# An antibody Fv against a Halanaerobium glutaredoxin

Let's begin with a lysine. It sat on a helix of our target, a glutaredoxin from Halanaerobium, where both chains of an antibody Fv met it, offering aromatic rings to its long side chain and a carboxylate to its charge. Every structure and binding effect I describe was computed, and none was measured.

The target: MSLIGKIKNMINQKKIIYSSEVCSDCQLAEKFFKNNKIDIEIKHIENQENRKELKKRHGKVLVPTIILGNDKFIGFEQNKDMIKKKLNL

The starting Fv: VH: QVQLQQSGAELVKPGASVKLSCKASGYTFTILFIYWVKQRPGQGLEWIGEIYPGRGTTNFNEKFKSKATLTVDKSSSTAYMQLSSLTSEDSAVYYCTRDFTSDYWGQGTLVTVSA VL: DIQMTQSPASLSVSVGETVTITCRASENIGDELAWYQQKQGKSPQLLVYAASRLNDGVPSRFSGSGSGTQYSLKINSLQSEDFGSYYCQHYYENPETFGGGTKLEIK

In silico complex, binder last:
């Protein structure tokens, strides 16, 4: 596998959710990922470094923000069908 | 739309206390910090401290730690700052703002400390 | 505490000119720097965050740059609505301190 192919493969495997313990849509998303055994990095915005990262990368501190490879979803329930499709569920 | 609505101007005597309010709307109050900032007339801005409404946890600029008390009321989506033992040095406009980059500011509350 | 040294303190310029305001941090702040505009009698408004990212709705004639301890705000082709005071702020650690401000006045 070429270096470019390894980089693309790593990007396609990247899964991050920016979330909050006091956000109901976020908790539904975290439960969904757990129930479907999806390995996803959970970054809670109660941690200031996660808020700084989210603001820098996406312009607003909005939760949940779900990163699946090259795709970004803001909000879980409104994007649930597309998220399931991206995860082959 | 996000809005921070602050309480009206205060005229107070030295030695008194005052409690300022900042009512938030247009977002989930509990998930973002509220910052408080002081601006004396013709002078710059000073960060006073912060409160996380979800847990009530606070951090202060050491300069203001004995001067200011920060609280929230989750049911009314309102943050409060109490300033104690007022002196003329406390005469200023006080702002509440949202989060570390202060993307939304209240309109400010003028506090005038006068004998 | 991290000190922010902002210069110049005031500047008289004409509409259409280009201005640069600088801000120096007493230690490396990792590009965690914001710029604010404050018009007379109004609250500050965020212009730039993360040293170089424009806040939503800010005209492209504004730009931020810099790294480490040295940062700048540039205003190309000044408009009449750009006069007021400008402040830098770091948010690298608490307390989050502001620069002393730059008053931008019409010549």
């Amino acid at each position: 596998m070429s270096l470019i192919g390894k980089i693309k493969n790593m990007i396609n495997q990247k899964k991050i959710i920016y979330s909050s313990e006091v956000c109901s849509d976020c908790q539904l998303a975290e439960k969904f990922f757990k129930n479907n055994k999806i390995d996803i990095e959970i970054k809670h915005i109660e941690n200031q470094e996660n808020r700084k990262e989210l603001k820098k990368r996406h312009g607003k501190v909005l939760v949940p923000t779900i990163i699946l490879g090259n795709d970004k979803f803001i909000g879980f329930e409104q994007n649930k069908d597309m998220i399931k499709k991206k995860l082959n569920l | 739309q996000v809005q921070l609505q602050q309480s009206g101007a205060e005229l107070v005597k030295p030695g008194a206390s005052v409690k300022l309010s900042c009512k938030a709307s247009g977002y989930t109050f509990t998930i973002l910090f509220i910052y408080w900032v002081k601006q004396r007339p013709g002078q710059g801005l000073e960060w006073i401290g912060e409160i996380y409404p979800g847990r009530g946890t606070t951090n202060f600029n050491e300069k203001f730690k004995s001067k200011a008390t920060l609280t929230v009321d989750k049911s009314s989506s309102t943050a409060y700052m109490q300033l104690s033992s007022l002196t003329s040095e406390d005469s200023a406009v006080y702002y509440c703002t949202r989060d570390f980059t202060s993307d939304y500011w209240g309109q400010g509350t003028l506090v005038t400390v006068s004998a | 505490d991290i000190q922010m040294t902002q210069s110049p303190a005031s500047l008289s310029v004409s509409v259409g000119e280009t201005v640069t305001i600088t801000c120096r941090a007493s230690e490396n702040i990792g590009d965690e720097l914001a710029w604010y505009q404050q018009k007379q009698g109004k609250s500050p408004q965020l212009l730039v965050y993360a040293a170089s990212r424009l806040n939503d709705g800010v005209p492209s004639r504004f730009s931020g740059s810099g790294s480490g301890t040295q940062y700048s705000l540039k205003i190309n082709s000044l408009q009449s609505e750009d006069f007021g005071s400008y402040y830098c702020q770091h948010y690298y650690e608490n307390p989050e301190t502001f620069g002393g401000g730059t008053k931008l006045e019409i010549k």

With each chain numbered sequentially, rather than by an antibody scheme, our lysine was Lys55. Around it the target presented basic Arg51, Lys52, Lys56 and Lys60, while its loops also supplied acidic Glu21 and Glu46 and nonpolar Val22, Ile45, Val61 and Val63. Each trial edited the running best and was judged against it.

## The basic helix and the Glu46 loop

Trial 1 made light-chain Y49M, and the result was predicted to bind worse. This framework tyrosine had rested against target Lys55; with methionine, the model gave no reliable pose. A flat ring may support the lysine's hydrocarbon stem better than a flexible chain does.

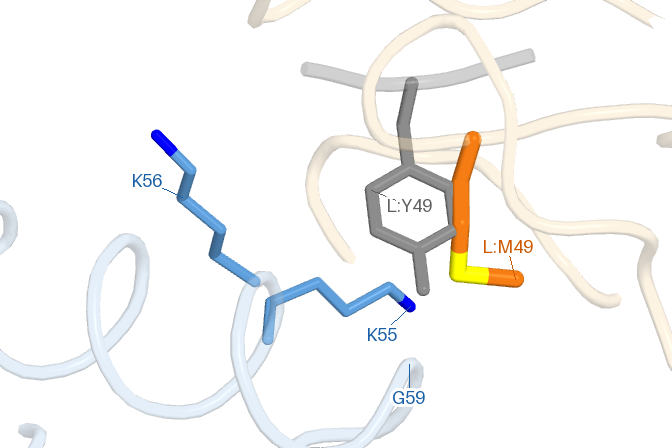
Light-chain Y49M near target Lys55, Lys56 and Gly59, with the old side chain gray, the new one orange and target residues blue. Dashes in these pictures mark polar contacts in a single prediction; the text follows the consensus of the predictions, so the two can differ.

In trial 2, heavy-chain Y52K in CDR-H2 was predicted to bind worse. The tyrosine had both packed against target Glu46 and hydrogen-bonded to it. You might expect lysine to pair with that glutamate, but it could not be placed with confidence. Opposite charge alone apparently could not replace the ring and hydroxyl.

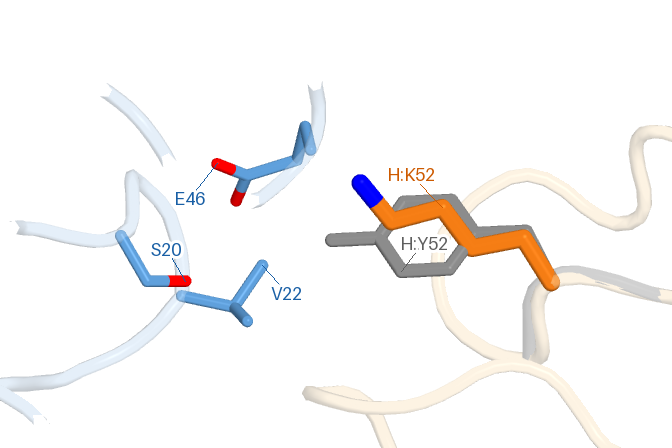
Heavy-chain Y52K, overlaid on the earlier pose, near target Ser20, Val22 and Glu46.

Trial 3 brought light-chain Y92K to CDR-L3, and this design was predicted to bind better. The tyrosine had made a backbone hydrogen bond with target Lys52, whereas the new lysine only grazed that residue. These contacts did not explain the gain. Y92K was carried forward in the new running best.

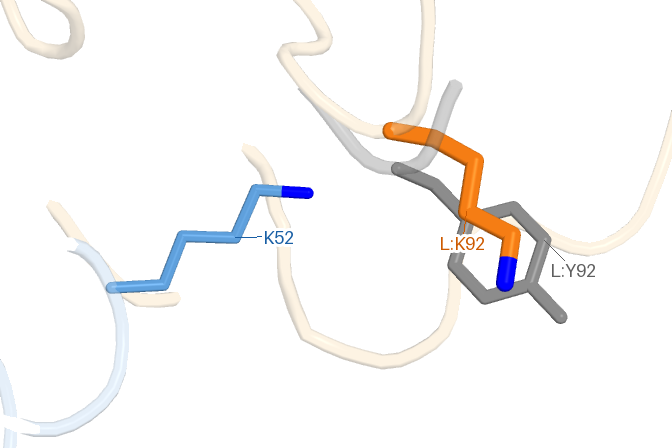
Light-chain Y92K beside target Lys52.

For trial 4 the edit was light-chain Y49D, which was predicted to bind worse. Packing against target Lys55 gave way to a salt bridge, and light-chain Arg53 gained a hydrogen bond to that lysine's backbone. Taken with the methionine result, this suggested that the ring was worth more than either flexible bulk or an added charge pair.

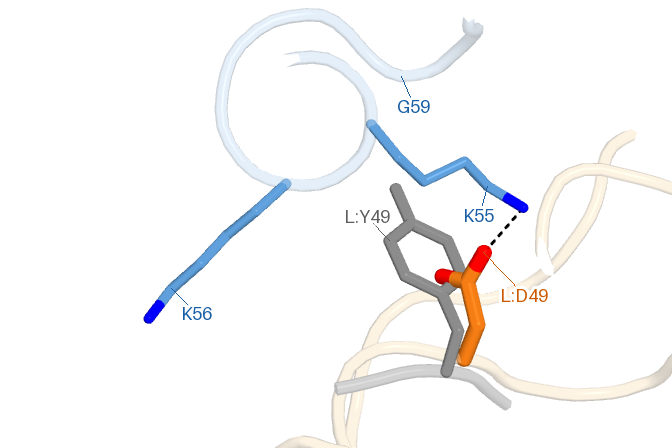
Light-chain Y49D with target Lys55, Lys56 and Gly59.

## CDR-H3 and its surroundings

Trial 5 combined heavy-chain G54A and F100D with light-chain Y49M, and was predicted to bind far worse. In the heavy chain, Gly54 had brushed target Val22, and Phe100 had lain against target Arg51, Lys52 and Lys55. The light-chain ring beside Lys55 went too, and no dependable pose remained. Losing two rings from one helix was a plausible cause, though I cannot apportion the blame.

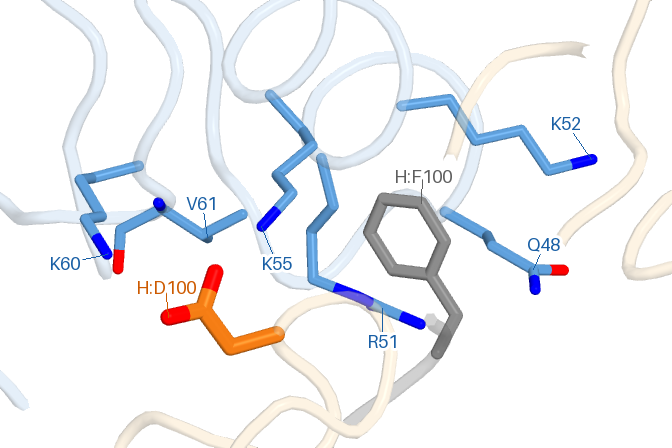
Heavy-chain F100D, overlaid on the earlier pose, near target Arg51, Lys52 and Lys55.

Heavy-chain T30A and D99L came with light-chain D56P in trial 6, and predicted binding was far worse. Heavy-chain Thr30 had only skimmed target Val22, but heavy-chain Asp99 and light-chain Asp56 had formed salt bridges with target Arg51 and Lys60, respectively. The new pose was uncertain. Removing two acids from beside a basic surface may have been costly, but neither edit was tested alone.

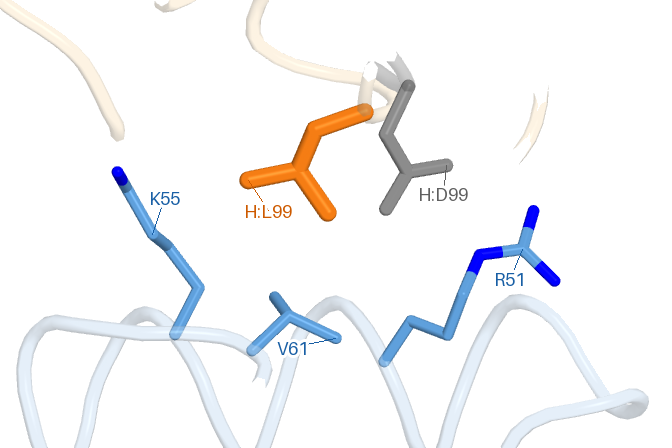
Heavy-chain D99L, overlaid on the earlier pose, near target Arg51, Lys55 and Val61.

Trial 7, with heavy-chain F33Y, Y52D and F100P, was predicted to bind much worse. The original rings had covered, in turn, target Arg51, Glu46 and the helix around Lys52; their replacements had no reliable placement. Aspartate may have repelled Glu46, and proline may have bent CDR-H3, but the effects could not be separated.

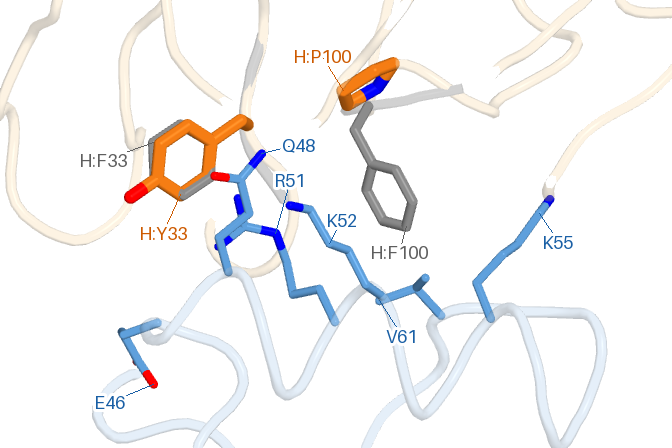
Heavy-chain F100P and F33Y, overlaid on the earlier pose, near target Arg51, Lys52 and Lys55.

What about adding one hydroxyl? Trial 8 made heavy-chain F100Y, and the design was predicted to bind far worse. Phenylalanine had nestled against target Arg51, Lys52 and Lys55, while tyrosine left the pose unresolved. I infer a snug, nonpolar space among their stems, which would also fit the trials containing aspartate and proline here.

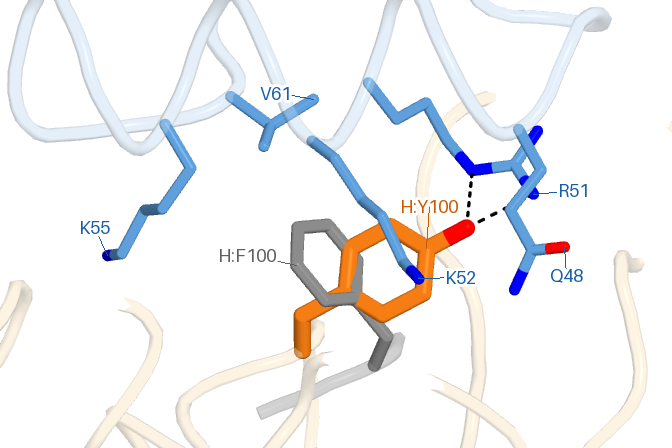
Heavy-chain F100Y among target Gln48, Arg51, Lys52, Lys55 and Val61.

Trial 9 reversed a CDR-H3 charge with heavy-chain D103R, and predicted binding became far worse. The aspartate had formed a salt bridge with target Lys55; the arginine had no trustworthy position. The edit probably replaced an attraction with a repulsion.

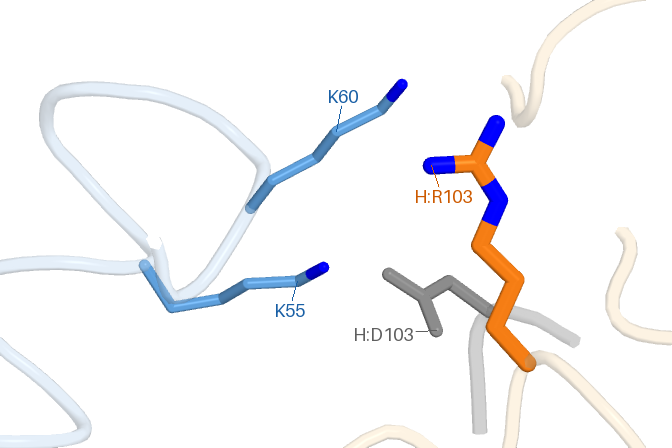
Heavy-chain D103R near target Lys55 and Lys60.

## Around Val22 and Glu46

In trial 10, heavy-chain Y52L and G54S together with light-chain Y91L were predicted to bind far worse. The heavy-chain pair had met target Glu46 and, lightly, Val22. Light-chain Tyr91 had held target Lys52 through packing and a backbone hydrogen bond. With no clear pose afterward, I can only suspect the loss of one or both rings.

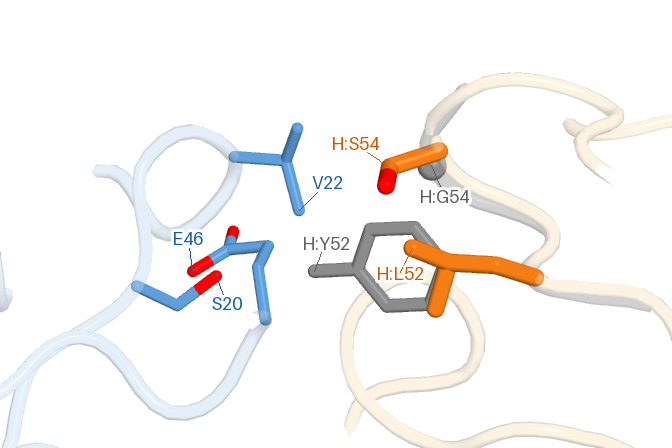
Heavy-chain Y52L and G54S, overlaid on the earlier pose, near target Ser20, Val22 and Glu46.

Trial 11 grouped heavy-chain T30Y, I31F and Y52M, giving a design predicted to bind worse. The original residues had, respectively, grazed target Val22, packed against Val63 and engaged Glu46. None of the replacements was placed reliably. Two new rings may have crowded CDR-H1, though losing heavy-chain Tyr52 could also account for the result.

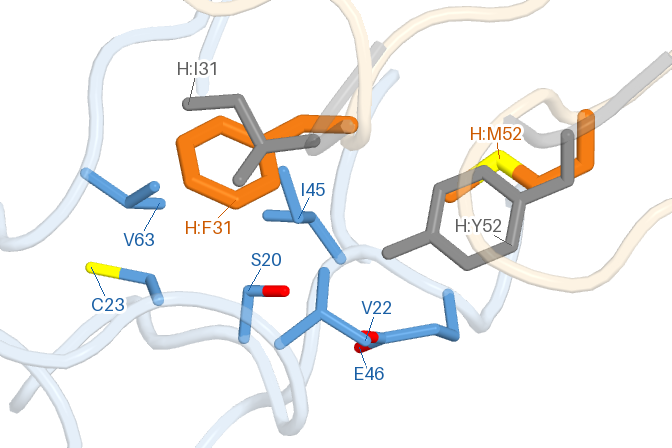
Heavy-chain I31F and Y52M with target Val22, Ile45, Glu46 and Val63.

Heavy-chain Y52I stood alone in trial 12 and was predicted to bind worse. Isoleucine scarcely reached target Glu46, and the tyrosine's hydrogen bond was gone. Every variant at this position was consistent with a preference for a ring that could lie along the glutamate while donating a hydrogen bond.

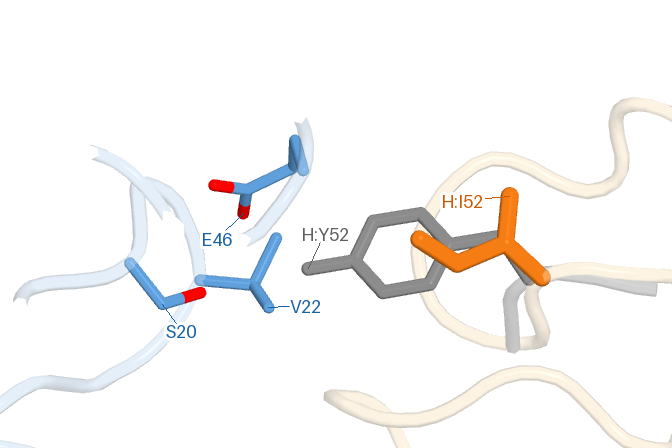
Heavy-chain Y52I near target Ser20, Val22 and Glu46.

## Where the helix meets the Lys60 loop

Trial 13 put heavy-chain T101R into CDR-H3, and the Fv was predicted to bind much worse. Threonine had sat against target Lys55, but arginine yielded no settled pose. A long, positive side chain was presumably a poor neighbor for target Lys55 and Lys60.

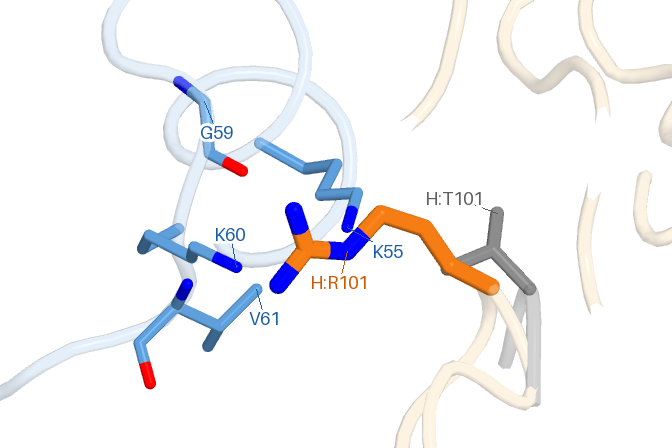
Heavy-chain T101R, overlaid on the earlier pose, near target Lys55, Lys60 and Val61.

With heavy-chain Y35R and G54S plus light-chain D56Y, trial 14 was predicted to bind far worse. The two heavy-chain residues had made only glancing contact with target Gln48 and Val22, while light-chain Asp56 had paired with target Lys60. The new arrangement was uncertain. Removing an acid while adding a base may have mismatched this positive surface, though no edit was isolated.

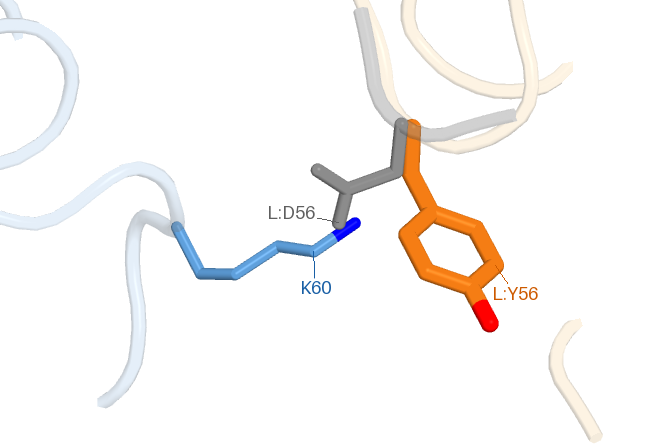
Light-chain D56Y, overlaid on the earlier pose, beside target Lys60.

Trial 15 made light-chain R53I in CDR-L2, and it was predicted to bind better. Arginine had packed against target Lys56 and hydrogen-bonded to its backbone; isoleucine kept only the packing. Relief from two neighboring positive charges may have outweighed the lost bond. R53I joined Y92K in the running best.

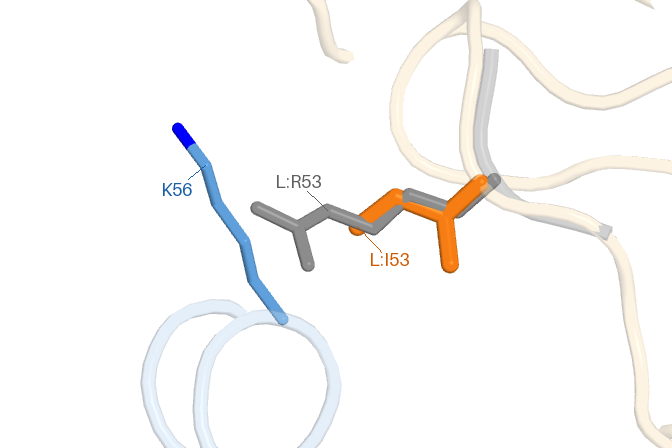
Light-chain R53I beside target Lys56.

## The valines and Gln48

Trial 16 combined heavy-chain T30V, F33Y and R55W, and the design was predicted to bind better. In CDR-H1, Val30 packed against target Val22, which threonine had only brushed, and Tyr33 kept the contact with target Arg51. In CDR-H2, Trp55 lay against target Glu46, giving up arginine's salt bridge with Glu21. Light-chain Glu96 also lost its hydrogen bond to target Gln48.

Added packing seemed to repay those polar losses, though no single edit could claim the credit. All three were carried forward. Notice that F33Y had also appeared in trial 7: a group's outcome need not describe each member.

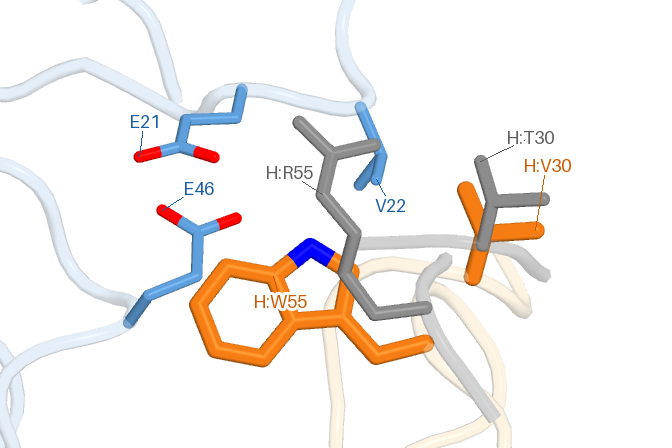
Heavy-chain R55W and T30V with target Glu21, Val22 and Glu46.

In trial 17, heavy-chain L32M in CDR-H1 was predicted to bind better. Like leucine, methionine rested against target Val61, and the differences lay nearby. Heavy-chain Ile31 gained packing with target Ile45, heavy-chain Tyr33 gained packing and a hydrogen bond with target Gln48, and heavy-chain Thr101 lost contact with target Lys55. Perhaps the unbranched side chain let the loop settle differently. The edit entered the running best.

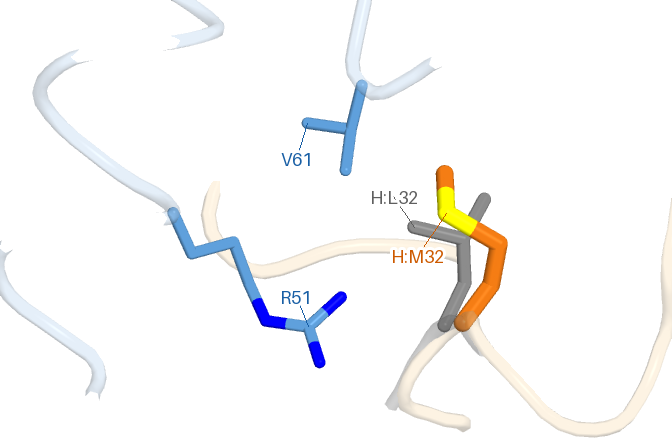
Heavy-chain L32M near target Arg51 and Val61.

Trial 18 made light-chain E96L in CDR-L3, and the result was predicted to bind about as well. Neither side chain kept a consistent contact with the target, which may explain the indifference, although heavy-chain Thr101 regained its packing against target Lys55. The edit was not kept.

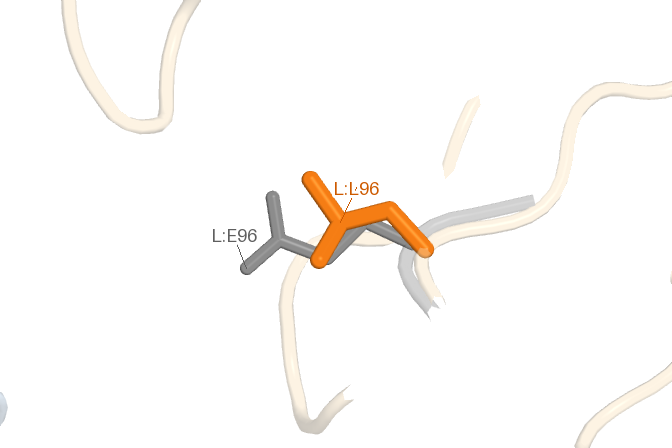
Light-chain E96L, with no target residue close enough to draw.

## The whole interface

The overall best was the design from trial 17, carrying heavy-chain T30V, L32M, F33Y and R55W and light-chain R53I and Y92K. It was predicted to bind far better than the starting Fv, and its interface was modelled with confidence.

Its sequence: VH: QVQLQQSGAELVKPGASVKLSCKASGYTFVIMYIYWVKQRPGQGLEWIGEIYPGWGTTNFNEKFKSKATLTVDKSSSTAYMQLSSLTSEDSAVYYCTRDFTSDYWGQGTLVTVSA VL: DIQMTQSPASLSVSVGETVTITCRASENIGDELAWYQQKQGKSPQLLVYAASILNDGVPSRFSGSGSGTQYSLKINSLQSEDFGSYYCQHYKENPETFGGGTKLEIK

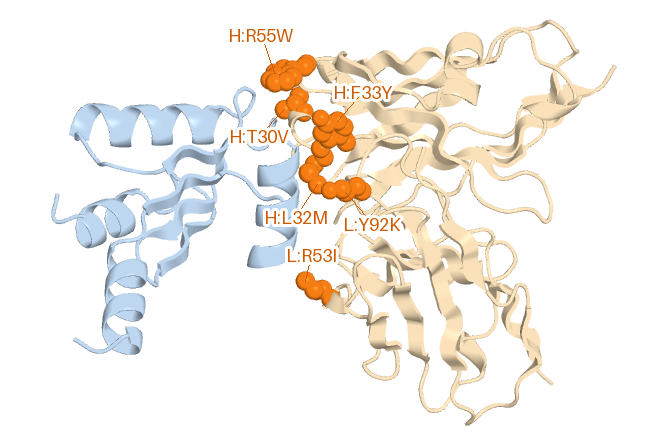
The final complex, with the target pale blue, the binder pale orange and side chains that differ from the start as orange spheres.

So what did this target want? At its basic helix, the predictions favored rings along the side chains and acids at their tips. The rings were heavy-chain Phe100 and light-chain Tyr49 and Tyr91. In the final model, heavy-chain Asp103 and Asp99, originally paired with target Arg51, both bridged to target Lys55, while light-chain Glu32 and Asp31 met target Lys52 and Lys56.

Across the target's loops, the predictions favored nonpolar heavy-chain Val30, Ile31 and Met32 against the valines and Ile45, with heavy-chain Tyr52 and Trp55 against Glu46. Heavy-chain Tyr33 added a ring and a hydrogen bond at target Gln48.

They argued against replacing heavy-chain Tyr52 or light-chain Tyr49, even with a complementary charge, against adding a hydroxyl to heavy-chain Phe100, and against arginine at heavy-chain positions 101 and 103. Positive charge was accepted at light-chain position 92, but around target Lys55 the predictions favored keeping both the rings and the acids.